# Substitutions in a nanobody against bacterial acylphosphatase

The target is bacterial acylphosphatase: MHIARYFLISGRVQGVGYRYFAMRAANHYQLSGYVRNLISGQVEIIVEGQREAIEGFKKELAAGPYHAQVVQLEEKVLEISGRYQGFRIDY

The starting nanobody, numbered sequentially, is: QVQLVESGGGLVQAGGSLRLSCAASGITVSTYLMAWYRQDPGKQRALVARIFSDGYIIYDDSVKGRFTISRDNAKNTVHLQMNSLKPEDTAVYYCNAVNLRTGPDYWGQGTQVTVSS

Structure prediction before any mutation:
Amino acid sequence: MHIARYFLISGRVQGVGYRYFAMRAANHYQLSGYVRNLISGQVEIIVEGQREAIEGFKKELAAGPYHAQVVQLEEKVLEISGRYQGFRIDY
Amino acid sequence: QVQLVESGGGLVQAGGSLRLSCAASGITVSTYLMAWYRQDPGKQRALVARIFSDGYIIYDDSVKGRFTISRDNAKNTVHLQMNSLKPEDTAVYYCNAVNLRTGPDYWGQGTQVTVSS
Repeated sequence: MHIARYFLISGRVQGVGYRYFAMRAANHYQLSGYVRNLISGQVEIIVEGQREAIEGFKKELAAGPYHAQVVQLEEKVLEISGRYQGFRIDY
Repeated sequence: QVQLVESGGGLVQAGGSLRLSCAASGITVSTYLMAWYRQDPGKQRALVARIFSDGYIIYDDSVKGRFTISRDNAKNTVHLQMNSLKPEDTAVYYCNAVNLRTGPDYWGQGTQVTVSS
């Protein structure tokens, strides 16, 4: 089932390679969307793809790269837009 | 050092079966994203199947229903069961290992599969 999700990641998650980690994970799970840093110090992610792939991706986001400390991962349901071609880092 | 060693390739008639094995050392297959890729002459390597650490599996559409990727954690091996083989499946098959949190991807040296009509 093809779905869309928004993730908001809190903790020590900027300046630790989190966006690159997220992009690599999304590419291997064949997900589309984007990741970006927020001024708040959080990281936001939009993804579209297969439900089971997004569940695996969410587990990767919660673990994070070695130097990250993920304190909270918030998830919201989105409607599929179909507008993303692959997954990119949005600066 | 990490090594991935493929075996089980060979010559087989169309409609036949082969089982590829990838023996891993220096990594634990259950914690890596493990995959089989194949390379046609003159082309880039293309994904055939991937098994994720949590057990999620992706297949290329051209092999769905014919190929099965599996993982044997006790033997630290990954397998590709290839059934109903077609001449277009002829390629060098490579084992691939990725850990998203660390370092480089790892590749085996490949094993040739040749499917005759």

All structures and binding effects here are computed rather than measured.

## Asp54→Thr and Thr102→Ser

In what direction, if any, would the binder substitutions Asp54→Thr and Thr102→Ser move predicted binding? Sharply upward, and this becomes the working design. Neither position, in CDR2 and CDR3 respectively, does more than graze the target before or after. However, binder Arg101 gains packing against target Ala63 and hydrogen bonds to the target backbone at Ala63 and Tyr66. The benefit may therefore be indirect, through a better-seated CDR3.

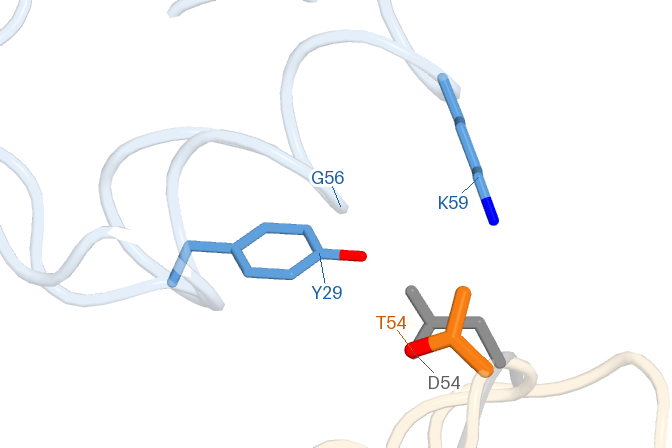
Asp54→Thr near target Tyr29, Gly56 and Lys59, with the old side chain gray, the new one orange and target residues blue. These views use one predicted model apiece and draw its polar contacts as dashes; a bond that most other predictions lack is treated as absent in the text.

## Phe52→Gln

True or false: Phe52→Gln would cost the binder some predicted binding. True, and the loss is large. In CDR2, Phe52 rests against target His28 and Tyr29, whereas the glutamine design cannot be placed reliably. A flexible polar amide is probably a poor replacement for a ring against these aromatic side chains.

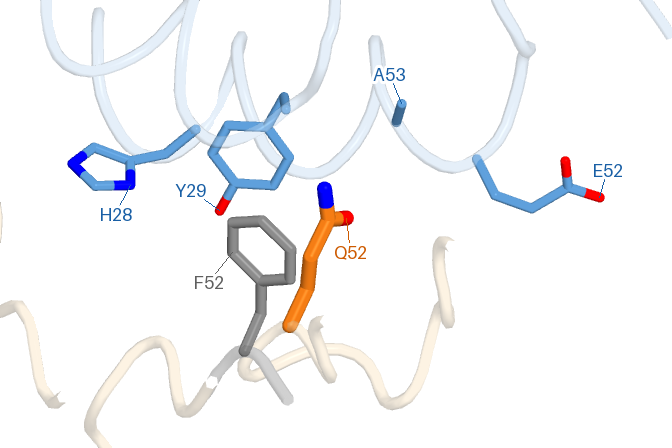
Phe52→Gln beside target His28 and Tyr29.

## Thr28→Pro

Is it correct to say that the Thr28→Pro variant outperforms the working design? Incorrect; predicted binding is on par, and threonine stays. Neither residue makes a lasting target contact from this CDR1 position, which may explain the indifference.

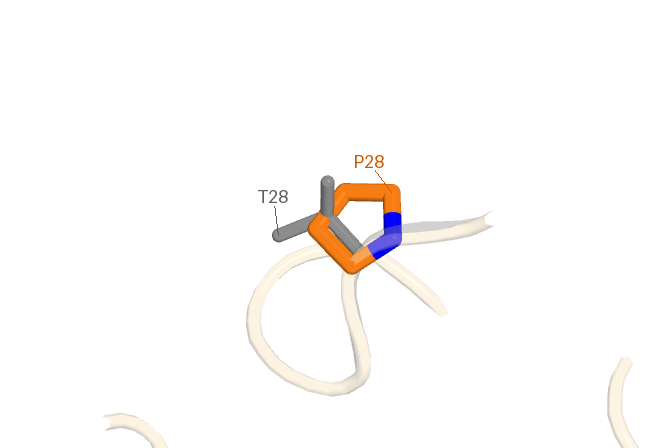
Thr28→Pro, with no target residue close enough to draw.

## Phe52→Leu

Would Phe52→Leu be considered an affinity-maturing change? No, it erodes predicted affinity. Leucine keeps the contact with target Tyr29 but loses target His28, and binder Tyr56 also slips off that tyrosine. Hydrophobicity alone seems insufficient without the broad, flat ring.

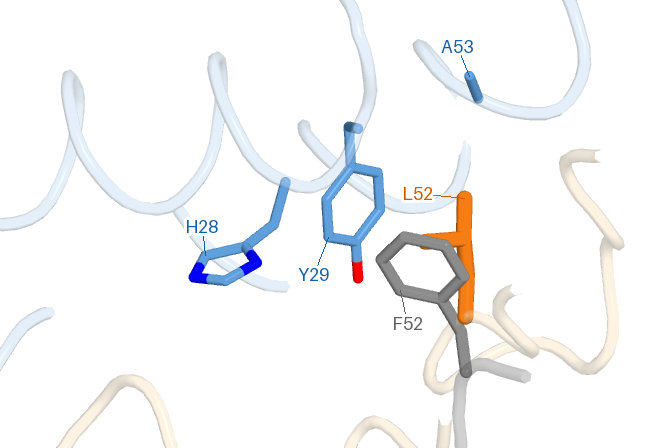
Phe52→Leu beside target His28, Tyr29 and Ala53.

## Tyr56→Asn

Which way, if any, would Tyr56→Asn move predicted binding? Steeply downward. In CDR2, Tyr56 lies across target Tyr29, Glu52 and Ala53, a patch that the shorter asparagine only skims. Binder Arg101 also loses its contacts with target Ala63 and Tyr66, suggesting that the ring helps position the whole nanobody.

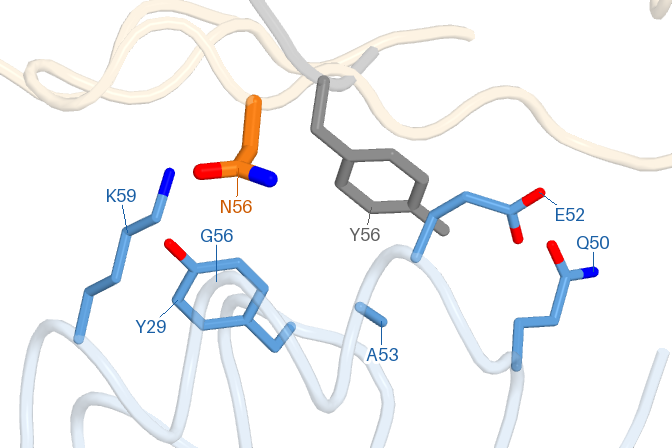
Tyr56→Asn near target Tyr29, Glu52 and Ala53.

## Tyr56→Lys and Asp105→Glu

True or false: Tyr56→Lys with Asp105→Glu would weaken modelled binding. True, severely, and no dependable pose emerges. Lysine removes the ring that covers target Tyr29, while glutamate lengthens the CDR3 side chain that forms a salt bridge with target Arg24. Either could be responsible.

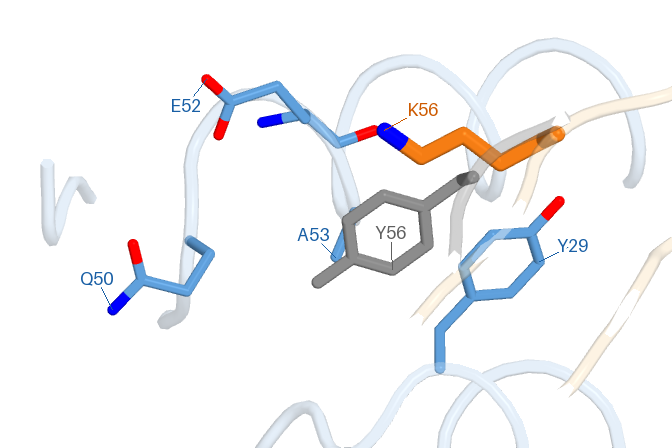
Tyr56→Lys near target Tyr29, Glu52 and Ala53.

## Ile58→Thr and Val98→Met

Does the variant with Ile58→Thr and Val98→Met outperform the working design? No, it is predicted to bind far less well, and its placement is uncertain. Binder Ile58 normally touches target Tyr29 and Gln30, and binder Val98 touches target His28. Threonine offers less nonpolar surface and methionine may crowd the histidine, but their effects cannot be separated.

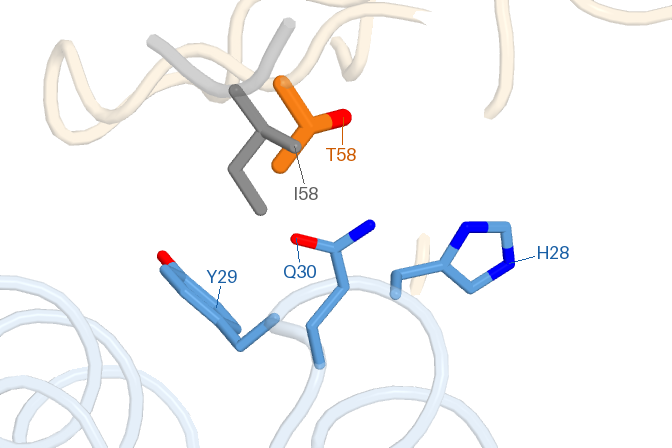
Ile58→Thr near target His28, Tyr29 and Gln30.

## Ile58→Glu and Leu100→Ile

Would Ile58→Glu with Leu100→Ile mature affinity? No, predicted affinity falls a long way. Binder Glu58 loses target Tyr29 and merely brushes target Gln30. In CDR3, Ile100 keeps the backbone hydrogen bond to target Arg24 but stops packing against it, perhaps because it branches earlier than leucine. Binder Arg50 also lets go of target His28, and new contacts elsewhere do not compensate.

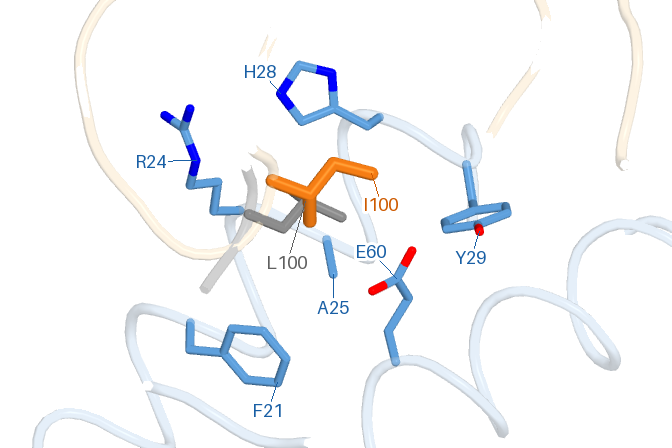
Leu100→Ile among target Arg24, Ala25, His28 and Glu60.

## Pro104→Ala

In what direction, if any, would Pro104→Ala move predicted binding? Strongly upward, so it joins the working design. Neither residue steadily touches the target, yet binder Asn99 gains a hydrogen bond to target Tyr66, and binder Arg101 and Ser102 settle against the same ring. Some contacts with target Ala25, His28 and Ala63 are lost. Removing proline's backbone constraint plausibly lets CDR3 fit around the tyrosine.

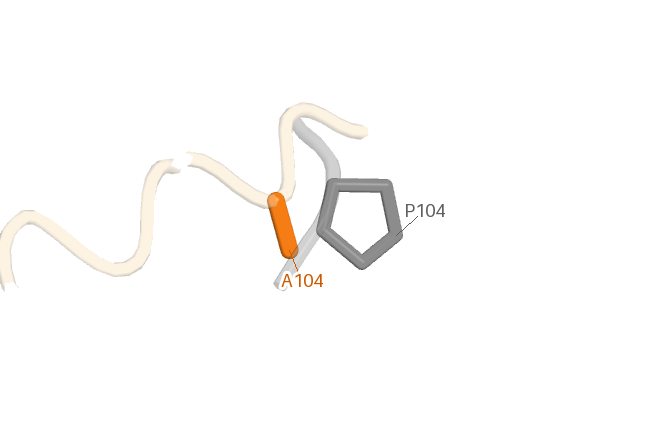
Pro104→Ala, with no target residue close enough to draw.

## Ile58→Asn

True or false: Ile58→Asn would cost some predicted binding. False; it is roughly retained, though isoleucine stays. Asparagine gives up the packing against target Tyr29 and Gln30. Meanwhile, binder Thr54 gains a hydrogen bond to target Tyr29 and contacts with target Gly56 and Lys59, possibly offsetting the loss.

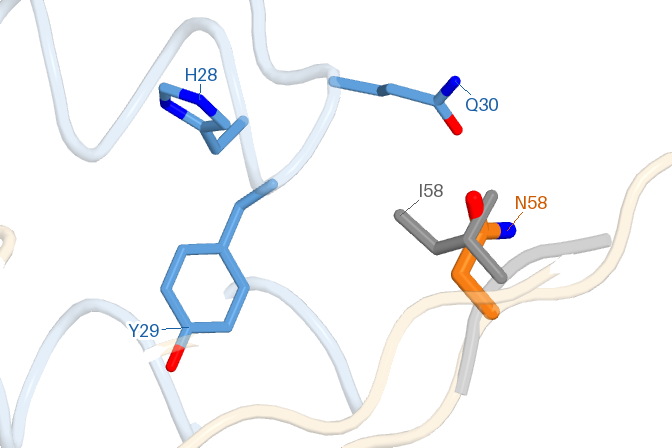
Ile58→Asn near target His28, Tyr29 and Gln30.

## Leu100→Arg and Ser102→Gly

Is it correct that Leu100→Arg with Ser102→Gly beats the working design? Incorrect; predicted binding is far poorer, with no trustworthy pose. Binder Leu100 nestles against target Arg24, His28 and Glu60, where arginine would add length and put like charges close together. Glycine removes the serine side chain beside target Tyr66 and may loosen the loop.

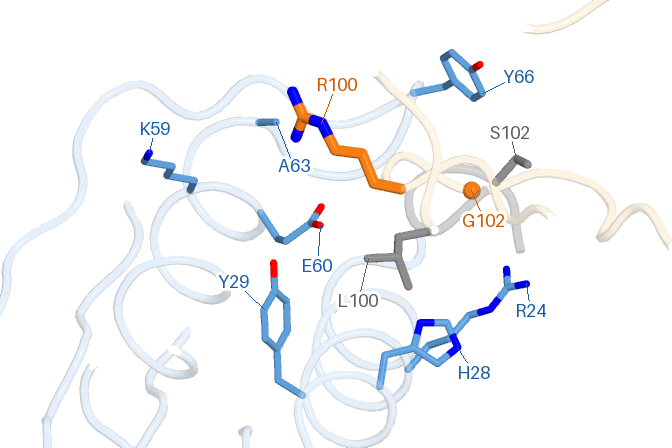
Leu100→Arg and Ser102→Gly near target Arg24, His28, Glu60 and Tyr66.

## Arg101→Tyr

Would Arg101→Tyr count as affinity maturation? No, modelled affinity declines. Arginine hydrogen-bonds to the backbone of target Gly64 and leans on target Tyr66. Tyrosine instead packs against target Phe21, Ala63, Gly64 and Pro65 and hydrogen-bonds to target Glu60, while binder Ser102 loses target Tyr66. Arginine's particular interactions appear to be worth more than this wider footprint.

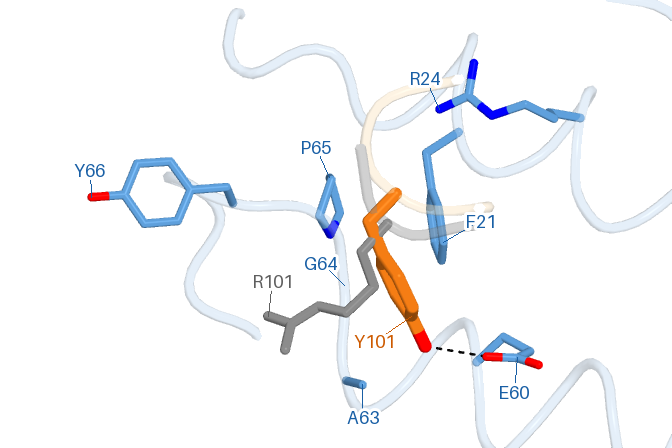
Arg101→Tyr among target Phe21, Glu60, Gly64 and Tyr66.

## Tyr56→Thr and Leu100→Met

Where, if anywhere, would Tyr56→Thr with Leu100→Met take predicted binding? Downward. Threonine still reaches target Tyr29 but misses target Glu52 and Ala53. Methionine preserves the backbone bond to target Arg24 while trading target Glu60 for Ala25. The lost ring is a plausible cause, though methionine may contribute.

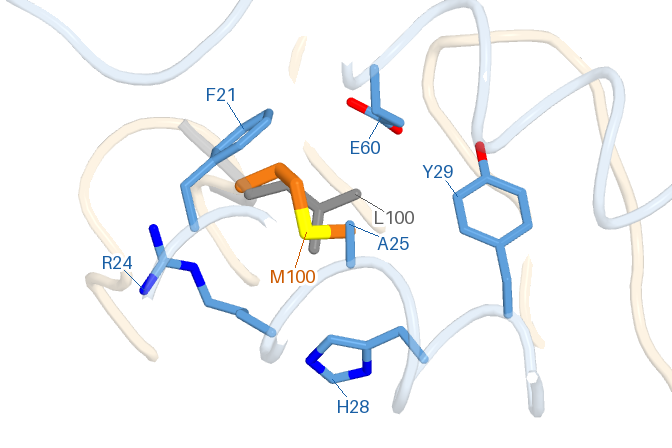
Leu100→Met among target Arg24, Ala25, His28 and Glu60.

## Phe52→Leu with Ala104 in place

True or false: Phe52→Leu would cost predicted binding now that the binder carries Ala104. True, binding is again predicted to drop. Leucine exchanges target His28 for Ala53, and binder Tyr56 loses target Tyr29 and Ala53. New hydrogen bonds from binder Ser53 to target Tyr29 and Glu60 apparently cannot replace the aromatic packing.

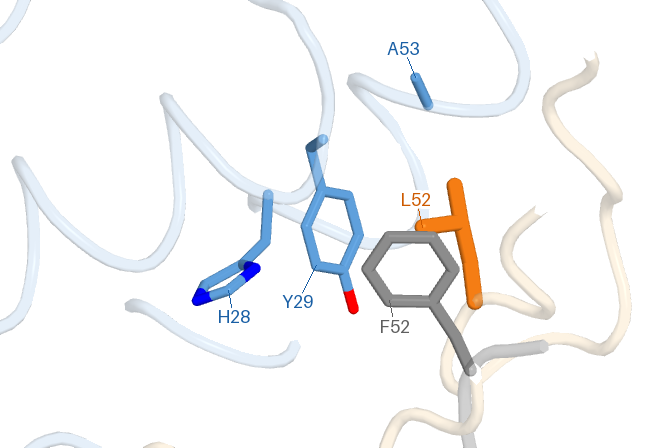
Phe52→Leu near target His28, Tyr29 and Ala53.

## Phe52→Leu and Ser102→Thr

Does pairing Phe52→Leu with Ser102→Thr outperform the working design? No, it falls far short in predicted binding. CDR2 shifts much as it does with leucine alone, but binder Thr102 and Asn99 also lose contact with target Tyr66. The deeper drop suggests that threonine's extra methyl group disturbs the fit there.

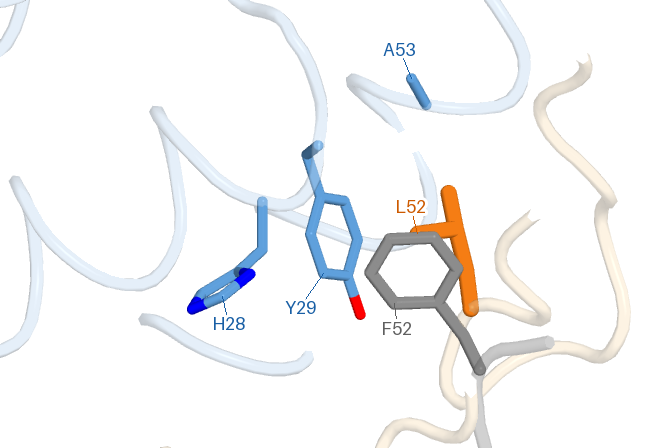
Phe52→Leu with target His28, Tyr29 and Ala53.

## Leu33→Ala and Ile58→Leu

Would Leu33→Ala with Ile58→Leu be affinity-maturing? Yes, predicted affinity improves, and both enter the working design. In CDR1, alanine gives up the contact with target His28, while binder Leu58 keeps target Gln30 but leaves target Tyr29. Binder Arg50 loses its hydrogen bonds to target His28, and binder Thr54 engages target Tyr29, Gly56 and Lys59. The pair may let CDR2 settle differently, but neither can be credited alone.

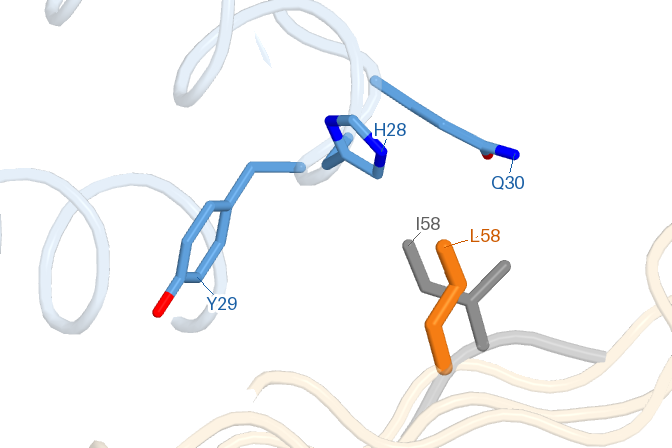
Ile58→Leu near target His28, Tyr29 and Gln30.

## Tyr56→Leu and Arg101→Ser

In what direction, if any, would Tyr56→Leu with Arg101→Ser move modelled binding? Far downward. Leucine retains target Tyr29 and Glu52 but loses target Ala53. Serine finds other hydrogen bonds, yet lacks arginine's bond to target Gly64 and its packing against target Ala63 and Tyr66. Shrinking both side chains probably weakens two separate anchors.

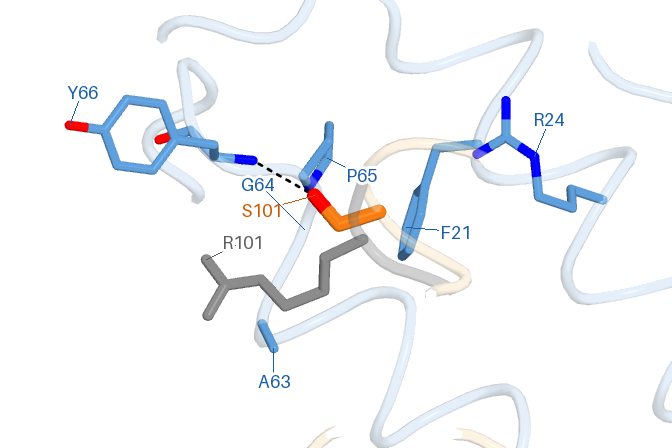
Arg101→Ser near target Arg24, Ala63, Gly64 and Tyr66.

## Phe52→Trp and Tyr56→His

True or false: Phe52→Trp with Tyr56→His would sacrifice predicted binding. True, a great deal, and the complex cannot be modelled confidently. The original rings both meet target Tyr29. Tryptophan is bulkier and histidine smaller and more polar, so ring size and character seem to matter beyond aromaticity.

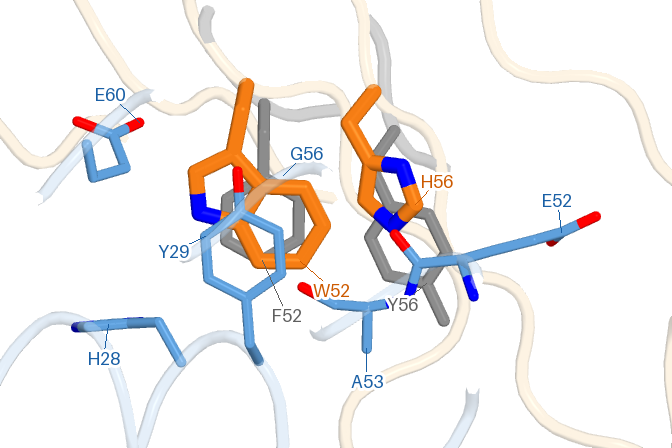
Phe52→Trp and Tyr56→His near target His28, Tyr29, Glu52 and Ala53.

## Ser102→Tyr and Gly103→Leu

Is it correct that Ser102→Tyr with Gly103→Leu outperforms the working design? Incorrect; it greatly underperforms in predicted binding. Binder position 102 still meets target Tyr66 and position 103 still grazes target Arg24, so the local contacts do not explain the result. Binder Thr54 loses target Tyr29, Gly56 and Lys59, hinting that added CDR3 bulk shifts the nanobody.

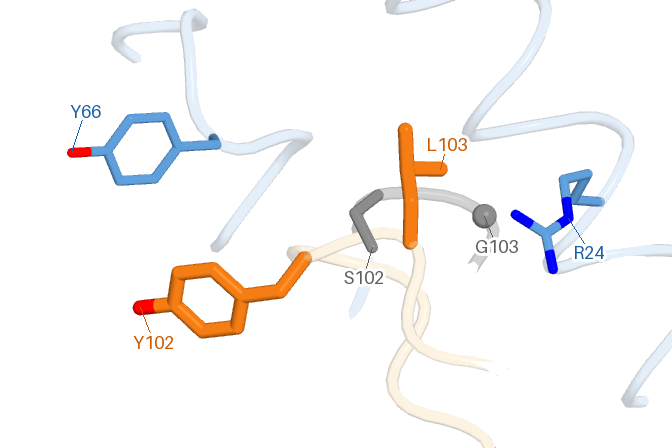
Ser102→Tyr and Gly103→Leu near target Arg24 and Tyr66.

## What the target wants from a binder

The best design carries Leu33→Ala, Asp54→Thr, Ile58→Leu, Thr102→Ser and Pro104→Ala. Its interface is modelled confidently, and it is predicted to bind far better than the starting nanobody.

Its sequence is: QVQLVESGGGLVQAGGSLRLSCAASGITVSTYAMAWYRQDPGKQRALVARIFSTGYILYDDSVKGRFTISRDNAKNTVHLQMNSLKPEDTAVYYCNAVNLRSGADYWGQGTQVTVSS

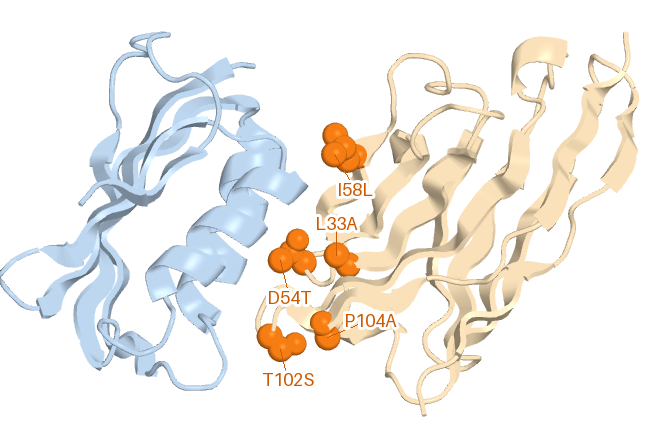
The final complex, with the target pale blue, the binder pale orange and the substituted side chains as orange spheres.

In CDR2, the predictions favor Phe52 against target His28 and Tyr29, and Tyr56 across target Tyr29, Glu52 and Ala53. The small, polar binder Thr54 adds a hydrogen bond to target Tyr29. Binder position 58 is more tolerant, with leucine favored alongside a small Ala33.

In CDR3, they favor hydrophobic Leu100 against the target helices at Arg24, His28 and Glu60, and a long Arg101 reaching the target backbone at Gly64. Binder Asn99 and a small Ser102 meet target Tyr66, apparently helped by alanine in place of proline at 104.

The predictions argue against replacing Phe52, Tyr56 or Arg101 in the binder. With less certainty, because those substitutions come in pairs, they also discourage altering Leu100 or adding bulk at 102 and 103.